A proline sits midway along the loop that forms much of this binding site, on a PKD domain containing protein from Pseudomonadota. The binder was an antibody Fv that met this loop and the helices beside it. All structures and outcomes here were computed predictions, and none was measured.

Target sequence: MFRALGGGLIVNQGRKNVQSKIRRGIYRHYKGKRYEVLDVARHSESEEWLVVYRALYGDYGLWVRPVTLFLEPVATPEGEVPRFALEKAF

Starting design: VH: EVKLVESGGGLVQPGGSLRLACATSGFTFSDTGMSWVRQPPGKALEWLGFIADKELGETTEYSASVKGRFTISRDNSQSSLYLQMNTLRAEDSATYYCARPLSMRQSSREYWGQGTLVTVSA VL: DIVMTQSPSSLAVSAGEKVTMNCKSSQSLLAPGTPLYYLAWYQQKPGQSPKLLIYWADIRASGVPDRFTGSGSGTDFALTISSVQAEDLAVYYCKQSVRGPTFGGGTKLEIK

A model of the two together, with the target as the first chain:
């Protein structure tokens, strides 16, 4: 499977479509705060997939983060833990 | 360029002690948790322990095989990781590696040093 | 501790053949609240340090050729090499990182 980047065709380098694994819903960040994932979106220039999410605290800000960084675990002495963990799917 | 270089290996008698070092460069060491892994000659890899980054308090955890005998520490000002090994036994003979966990911010790569050989024999 | 069991312990194939090796964990490697399994595959060529091949069970690490494919879920995982090449001579290890990382015993791949 191939996709274009920067206006050119590239060979799929074995990356799965991890963006399709992102469920909408309420997530808990490893530091305890909660966020609502609204959707995933593709950056129009880089074509990078981004998670679109809203803080459920403070001023309820809207944020984006690359899907791989959203999914990147936190390395702890007890093992890897999810940076964001789904608590309730919508 | 990320580099990890282990040193301090050598020949030691049973019951002895040895301190290994892992000099790092090419990344922000204080923001990165680090592992020690060993491999006896001709045998499988064995994770030994982990030390967390500065944000997580630099806390440690160890495999049951070395807990109580080995201590992992770090010096963030020198970008260096250490393994203090006490009460060494013949079964501790192995190549010892330091490793930096996978990071998604740059390339999706994990980095390992070249290893340093520890031989425990009478 | 989560025990990781690899099979076979060794195998030999001709260049160009397809190879599948297996890794089984004593408990699920699903990271709770995520769609991800914290299962990685490493390649260790003779005299070299281990190199990460696959993470999250099925995602290739940077620079890893397309012939390497990770698969599986739950407790059962596999590494497949679609067309083995001479430079694939190595021991392959799986590793879990859900709790206190542990490696499997390895599968030694030889090229006839």
């Amino acid at each position: 499977m191939f996709r274009a980047l920067g206006g050119g065709l590239i060979v799929n380098q074995g990356r799965k479509n991890v963006q399709s694994k992102i469920r909408r819903g309420i997530y808990r960040h490893y530091k305890g705060k909660r966020y609502e994932v609204l959707d995933v979106a593709r950056h129009s220039e880089s074509e990078e997939w981004l998670v679109v999410y809203r803080a459920l605290y403070g001023d309820y800000g809207l944020w984006v983060r690359p899907v791989t960084l959203f999914l990147e675990p936190v390395a702890t002495p007890e093992g890897e833990v999810p940076r964001f963990a789904l608590e309730k799917a919508f | 360029e990320v580099k990890l270089v282990e040193s301090g290996g050598g020949l030691v008698q049973p019951g002895g002690s040895l301190r290994l070092a892992c000099a790092t460069s090419g990344f922000t060491f204080s923001d990165t948790g680090m592992s020690w892994v060993r491999q006896p000659p001709g045998k499988a890899l064995e994770w030994l322990g982990f030390i967390a980054d500065k944000e997580l308090g630099e806390t440690t955890e160890y495999s049951a095989s070395v807990k109580g005998r080995f201590t992992i520490s770090r010096d963030n000002s020198q970008s260096s990781l250490y393994l203090q090994m006490n009460t060494l036994r013949a079964e501790d003979s192995a190549t010892y590696y330091c490793a930096r966990p996978l990071s998604m911010r740059q390339s999706s790569r994990e980095y390992w040093g070249q290893g340093t050989l520890v031989t425990v024999s009478a | 501790d989560i025990v990781m069991t690899q099979s076979p312990s060794s195998l030999a194939v001709s260049a160009g053949e397809k190879v599948t090796m297996n890794c089984k964990s004593s408990q699920s490697l699903l990271a709770p609240g995520t769609p991800l399994y914290y299962l990685a595959w490493y390649q260790q060529k003779p005299g070299q340090s281990p190199k990460l091949l696959i993470y999250w069970a099925d995602i290739r690490a940077s620079g890893v050729p397309d012939r390497f494919t990770g698969s599986g879920s739950g407790t059962d995982f596999a590494l497949t090499i679609s067309s083995v090449q001479a430079e694939d001579l190595a021991v392959y290890y799986c590793k879990q990182s859900v709790r206190g990382p542990t490696f499997g015993g390895g599968t030694k791949l030889e090229i006839k």

Binder residues are marked VH or VL, and unmarked residues belong to the target. Numbering is sequential along each chain. Each step was compared with its parent, the best design up to that point.

The first step changed VL Gly33 to Leu in CDR-L1, where the glycine shared a backbone hydrogen bond with Leu86. With this mutation, predicted binding appeared greatly diminished. The leucine kept the bond and added contact with Ala85, so the contacts did not explain the loss. Perhaps the loop needed a conformation that glycine adopts more easily.

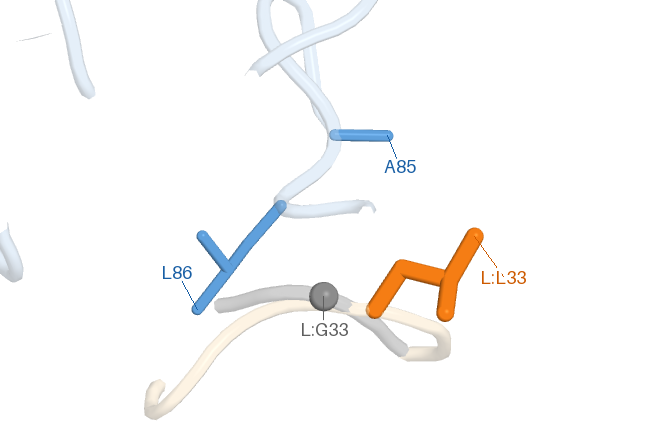
VL Gly33 to Leu beside Ala85 and Leu86, with the old side chain gray, the new one orange and target residues blue. Dashes in these pictures mark polar contacts in a single prediction; the description keeps to bonds found in a majority of the models.

The second step changed VL Pro35, which rested against Lys21, to Leu. Binding would probably be improved by this mutation, and it was carried forward. The leucine reached both Lys21 and Arg23. Although charged at their tips, these residues have long hydrocarbon stems, which likely offered it a nonpolar surface.

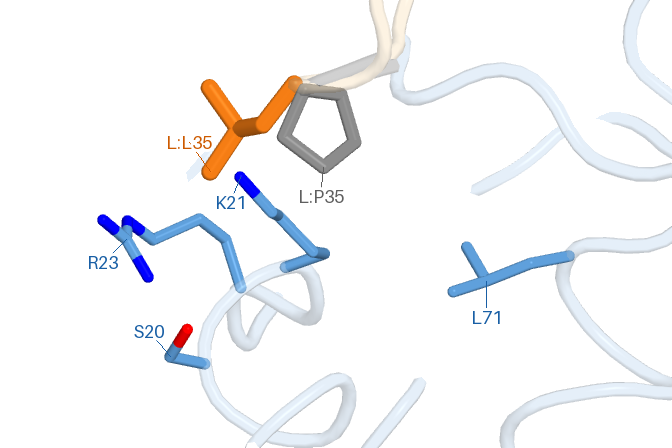
VL Pro35 to Leu, with Ser20, Lys21, Arg23 and Leu71.

Next came VL Ile59 to Ser in CDR-L2 and VL Arg99 to Lys in CDR-L3. The isoleucine had lain against Val18, while the arginine only grazed Glu78 and Gly79. Binding was expected to rise, and both mutations joined the parent. The serine largely let go of Val18, the lysine stayed peripheral, and VH Glu55 gained a hydrogen bond to Tyr30. The local contacts offered no clear reason, and neither mutation could be credited alone.

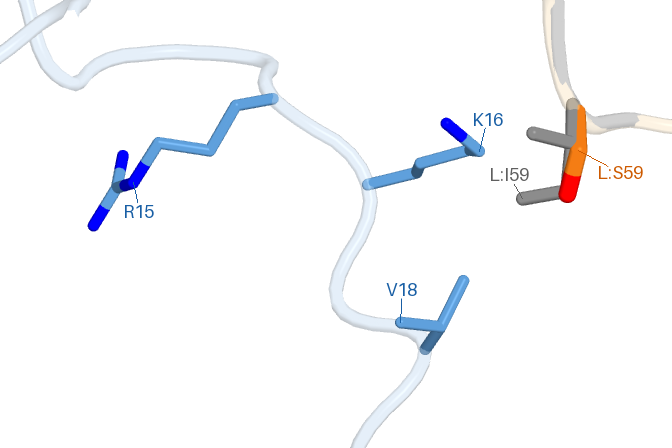
VL Ile59 to Ser, with Arg15, Lys16 and Val18.

The fourth step changed VL Gly100 to Arg and VL Pro101 to Tyr in CDR-L3. The glycine had a backbone hydrogen bond with Glu78, and the proline had no lasting contact. This variant was predicted to bind better and became the parent. The arginine kept the bond and lay along Glu78, while the tyrosine covered Gly79 and hydrogen-bonded to the Thr76 backbone. Fuller coverage of the target loop probably helped, though this step could not separate the two contributions.

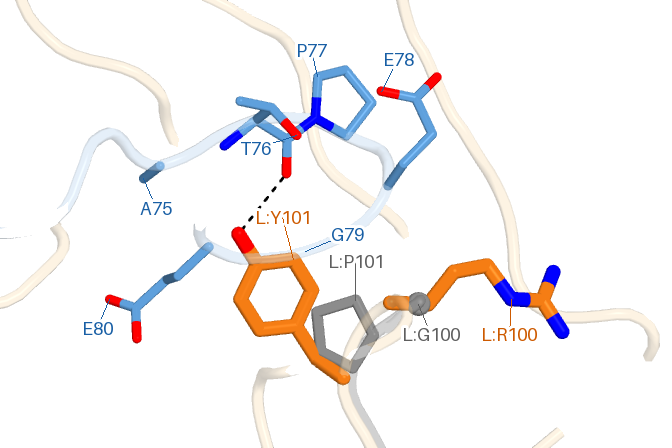
VL Gly100 to Arg and VL Pro101 to Tyr, with the loop from Ala75 to Glu80.

The fifth step paired VH Ser103 to His, in CDR-H3, with VL Arg100 to His. The serine had brushed Glu72, and the arginine had held Glu78. With both histidines present, modelled binding appeared unaffected, and the parent stayed. Each histidine reproduced its predecessor's contacts, suggesting that side-chain identity mattered little at either position.

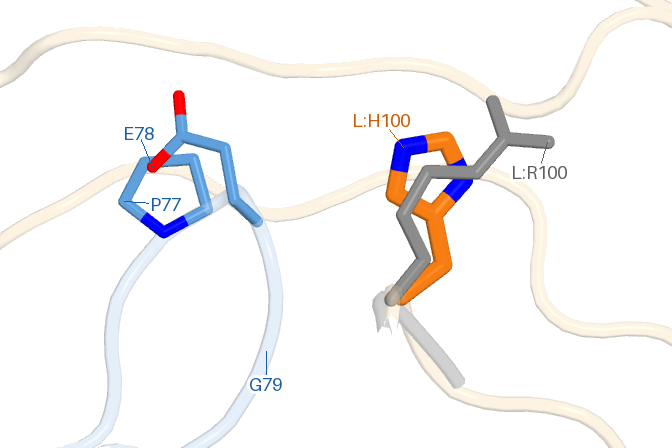
VL Arg100 to His, with Pro77, Glu78 and Gly79.

VH Leu102, also in faint contact with Glu72, was then changed to Tyr. This would probably leave binding much as it was, and it was not kept. The ring reached Pro73, but VL Tyr38 and VL Trp56 already lay against that proline, so there may have been little left to gain.

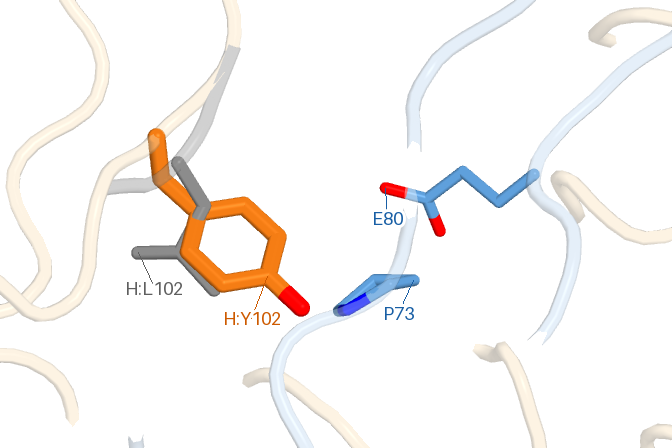
VH Leu102 to Tyr, with Pro73 and Glu80.

The seventh step changed VL Leu36 to Gly and VL Tyr101 to His. The leucine had nestled against Lys21 and Leu71, and the tyrosine had engaged Thr76 and Gly79. Binding was expected to fall sharply. The glycine made no stable contact, and the histidine only skimmed Glu80. VH Pro101 also lost Ala75, and VL Arg100 no longer lay along Glu78. Losing a hydrophobic contact and a hydrogen bond together likely explained the fall, in unknown shares.

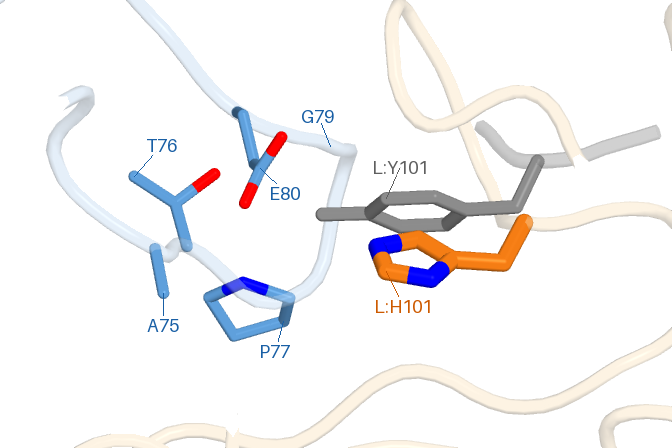
VL Tyr101 to His, with Thr76, Gly79 and Glu80 among the nearby residues.

The eighth step returned VL Arg100, the partner of Glu78, to Gly. The variant was predicted to bind about as well, so the parent kept its arginine. The backbone hydrogen bond to Glu78 survived without a side chain. This reversal pointed to VL Tyr101 as the main source of the fourth step's gain.

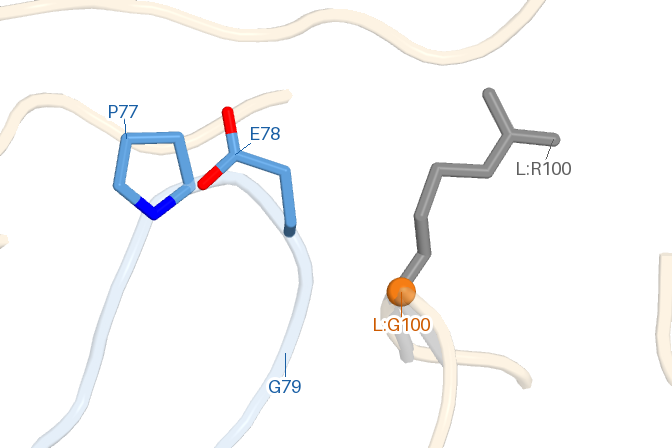
VL Arg100 to Gly, with Pro77, Glu78 and Gly79.

In CDR-L2, VL Arg60, whose positive charge sat near that of Lys16, was changed to Gln. In its presence, computed binding appeared unchanged, and the parent stood. The glutamine removed the like-charge pairing and hydrogen-bonded to Arg15. Both effects may have been small because water screens charges and competes for hydrogen bonds.

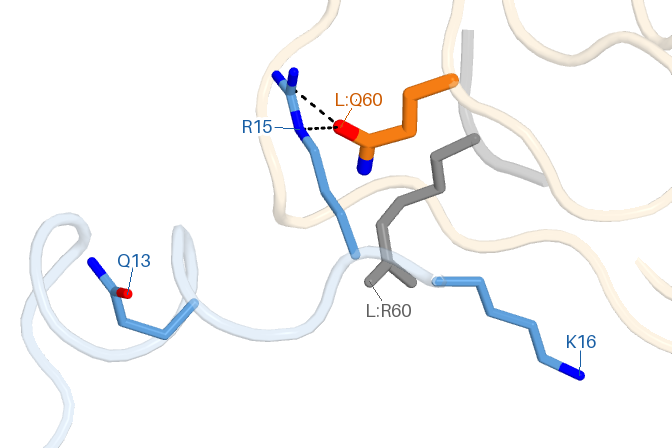
VL Arg60 to Gln, with Gln13, Arg15 and Lys16.

The tenth step combined VH Ala52 to Leu, in CDR-H2, with VL Tyr101 to Ser. The alanine had touched Pro77, and the tyrosine Thr76 and Gly79. Binding would probably be compromised by this pair. The leucine met Ala75 instead of Pro77, the serine made no steady contact, and the bond from VH Glu55 to Tyr30 was among other losses. Serine was presumably too short to stand in for tyrosine, although the bulkier leucine could also have disturbed the fit.

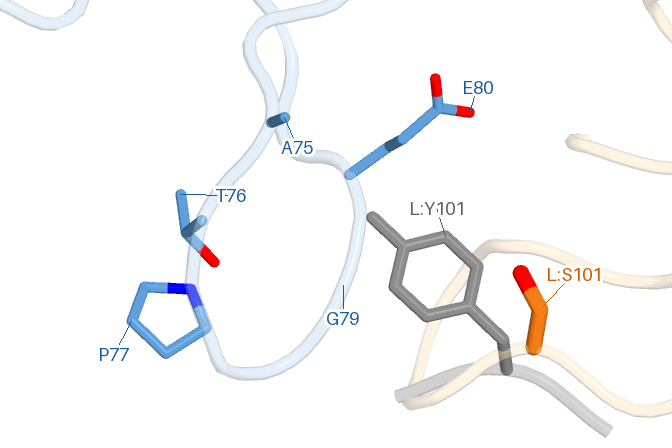
VL Tyr101 to Ser, with Ala75, Thr76, Pro77, Gly79 and Glu80.

Then came VH Leu56 to Met in CDR-H2 and VL Tyr38 to Val in CDR-L1. The leucine had lightly touched Val74, Ala75 and Thr76, while the tyrosine lay against Pro73 and Glu80. Binding was expected to drop steeply. The methionine gained contact with Tyr30 and Thr76, but the valine lost Pro73, the binder shifted, and VL Leu35 left Lys21 and Arg23. Aromatic rings stack well on proline, so the tyrosine may have helped set the binder's position.

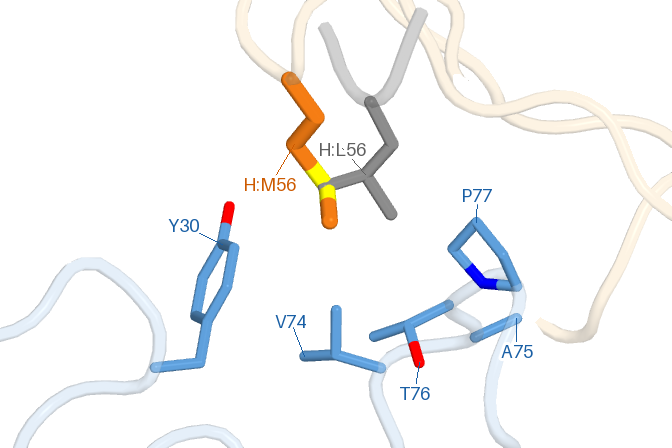
VH Leu56 to Met, with Tyr30 and the stretch from Val74 to Pro77.

The twelfth step changed VH Thr32 to Ser in CDR-H1 and VH Ser107 to Asn in CDR-H3. Neither old residue had consistently touched the target. The variant was predicted to bind about as well as the parent and was set aside. The new residues also stayed off the interface, which likely explained the result.

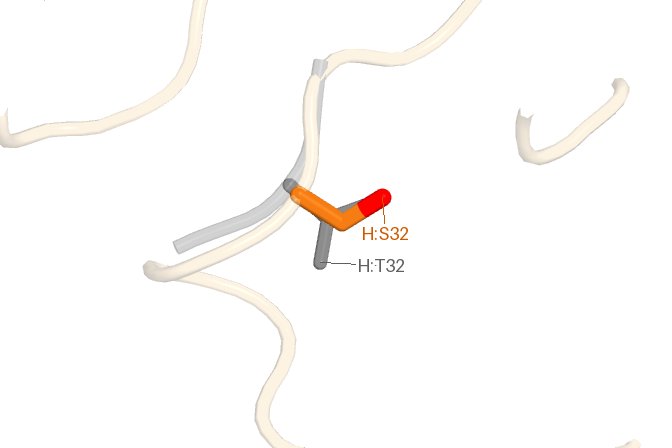
VH Thr32 to Ser, with no target residue close enough to be drawn.

The next step changed VH Thr59 to Tyr in CDR-H2 and VL Tyr38 to Asn. The threonine had grazed Pro77, and the VL tyrosine had spanned Pro73 and Glu80. With these mutations, predicted binding appeared severely diminished. VH Tyr59 met Thr76 and Pro77 and bonded to the Ala75 backbone. The asparagine bonded to the Glu80 backbone but gave up Pro73, and the binder shifted again. Both variants lacking VL Tyr38 thus fared badly, which implicated its ring, though it was never mutated alone.

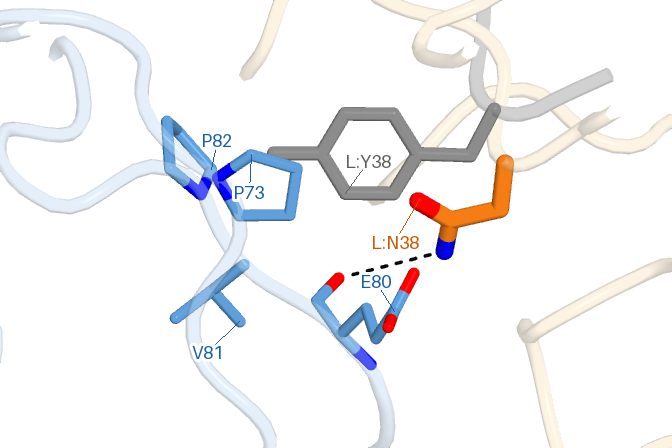
VL Tyr38 to Asn, with Pro73, Glu80, Val81 and Pro82.

VH Ser103, at the fringe of Glu72, was then changed to Val. Binding would probably be untouched, and the serine was retained. The valine likewise only brushed Glu72, while neighbouring VH Met104 lost contact with Thr68. As with histidine earlier, the position seemed too peripheral to matter much.

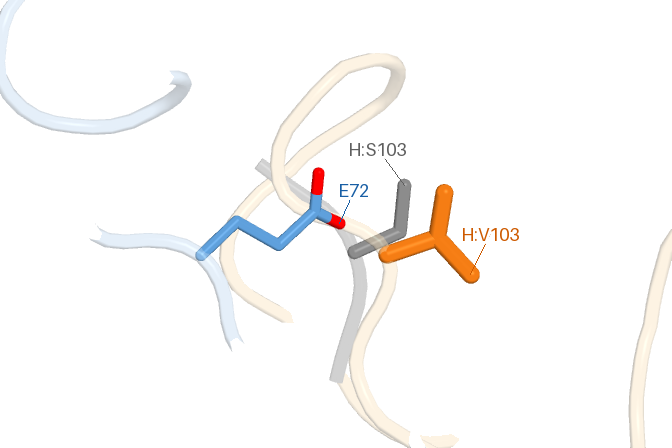
VH Ser103 to Val, with Glu72.

The fifteenth step changed VH Leu56, loosely set beside Val74, Ala75 and Thr76, to Gln. Binding was expected to hold, and the parent remained. The glutamine hydrogen-bonded to the Ala75 backbone, perhaps only repaying the cost of taking its amide out of water.

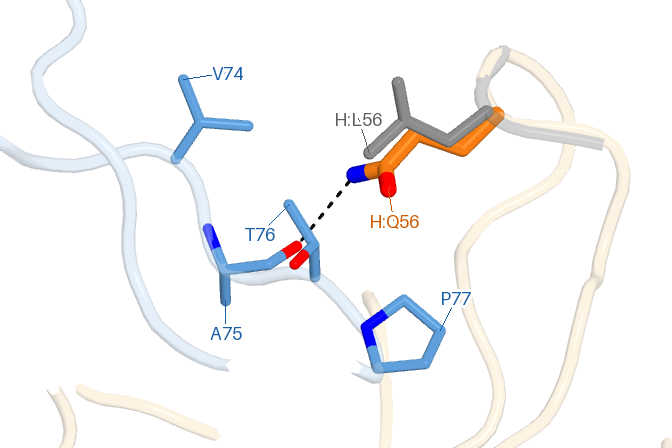
VH Leu56 to Gln, with Val74, Ala75, Thr76 and Pro77.

In CDR-H2, VH Glu55 was changed to Trp. The glutamate had formed a salt bridge with Lys31 and a hydrogen bond with Tyr30. The variant was predicted to bind about as well and was not adopted. The tryptophan made no lasting contact, so those polar links apparently contributed little.

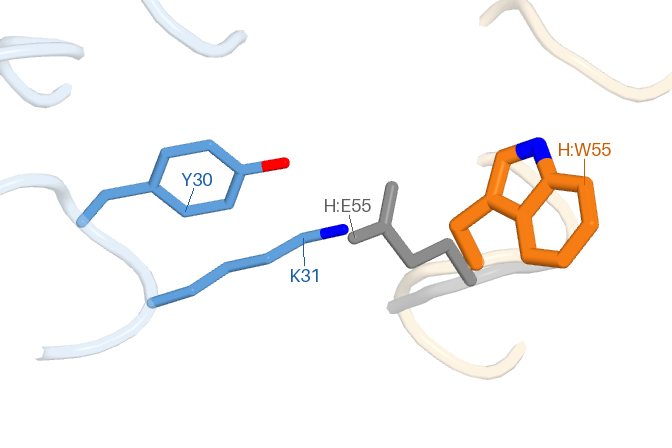
VH Glu55 to Trp, with Tyr30 and Lys31.

The best design was the parent established at the fourth step, which was predicted to bind far better than the start. It carried VL Pro35 to Leu, VL Ile59 to Ser, VL Arg99 to Lys, VL Gly100 to Arg and VL Pro101 to Tyr.

Final design: VH: EVKLVESGGGLVQPGGSLRLACATSGFTFSDTGMSWVRQPPGKALEWLGFIADKELGETTEYSASVKGRFTISRDNSQSSLYLQMNTLRAEDSATYYCARPLSMRQSSREYWGQGTLVTVSA VL: DIVMTQSPSSLAVSAGEKVTMNCKSSQSLLAPGTLLYYLAWYQQKPGQSPKLLIYWADSRASGVPDRFTGSGSGTDFALTISSVQAEDLAVYYCKQSVKRYTFGGGTKLEIK

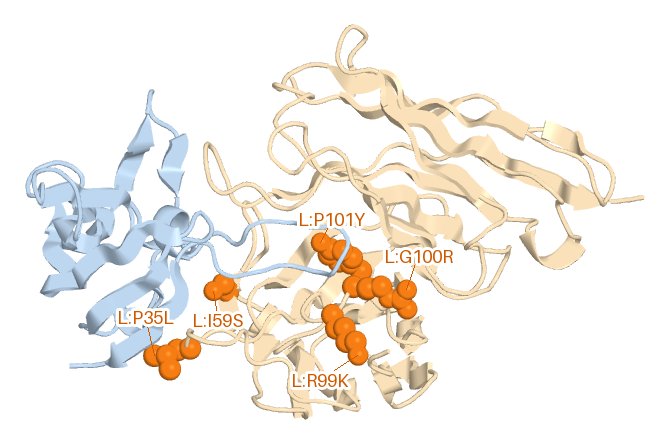
The final complex, with the target pale blue, the binder pale orange and side chains that differ from the start as orange spheres.

Overall, the predictions favored aromatic side chains against the target loop: tyrosine at VL 38 over Pro73 and Glu80, and tyrosine at VL 101 reaching Gly79 and the Thr76 backbone. They favored leucine at VL 35 against Lys21 and Arg23, and probably at VL 36 against Lys21 and Leu71. Glycine was preferred to leucine at VL 33, whereas VL 100 kept its backbone bond with every residue tried. VH Phe50, VH Met104, VL Trp56 and VL Ser97 also lined the interface but went untested.

The predictions argued against bulk at VL 33 and, on the evidence of paired mutations, against shrinking VL 36, VL 38 or VL 101. Extra contacts from VH 56, VH 102 or VL 60 brought no predicted benefit.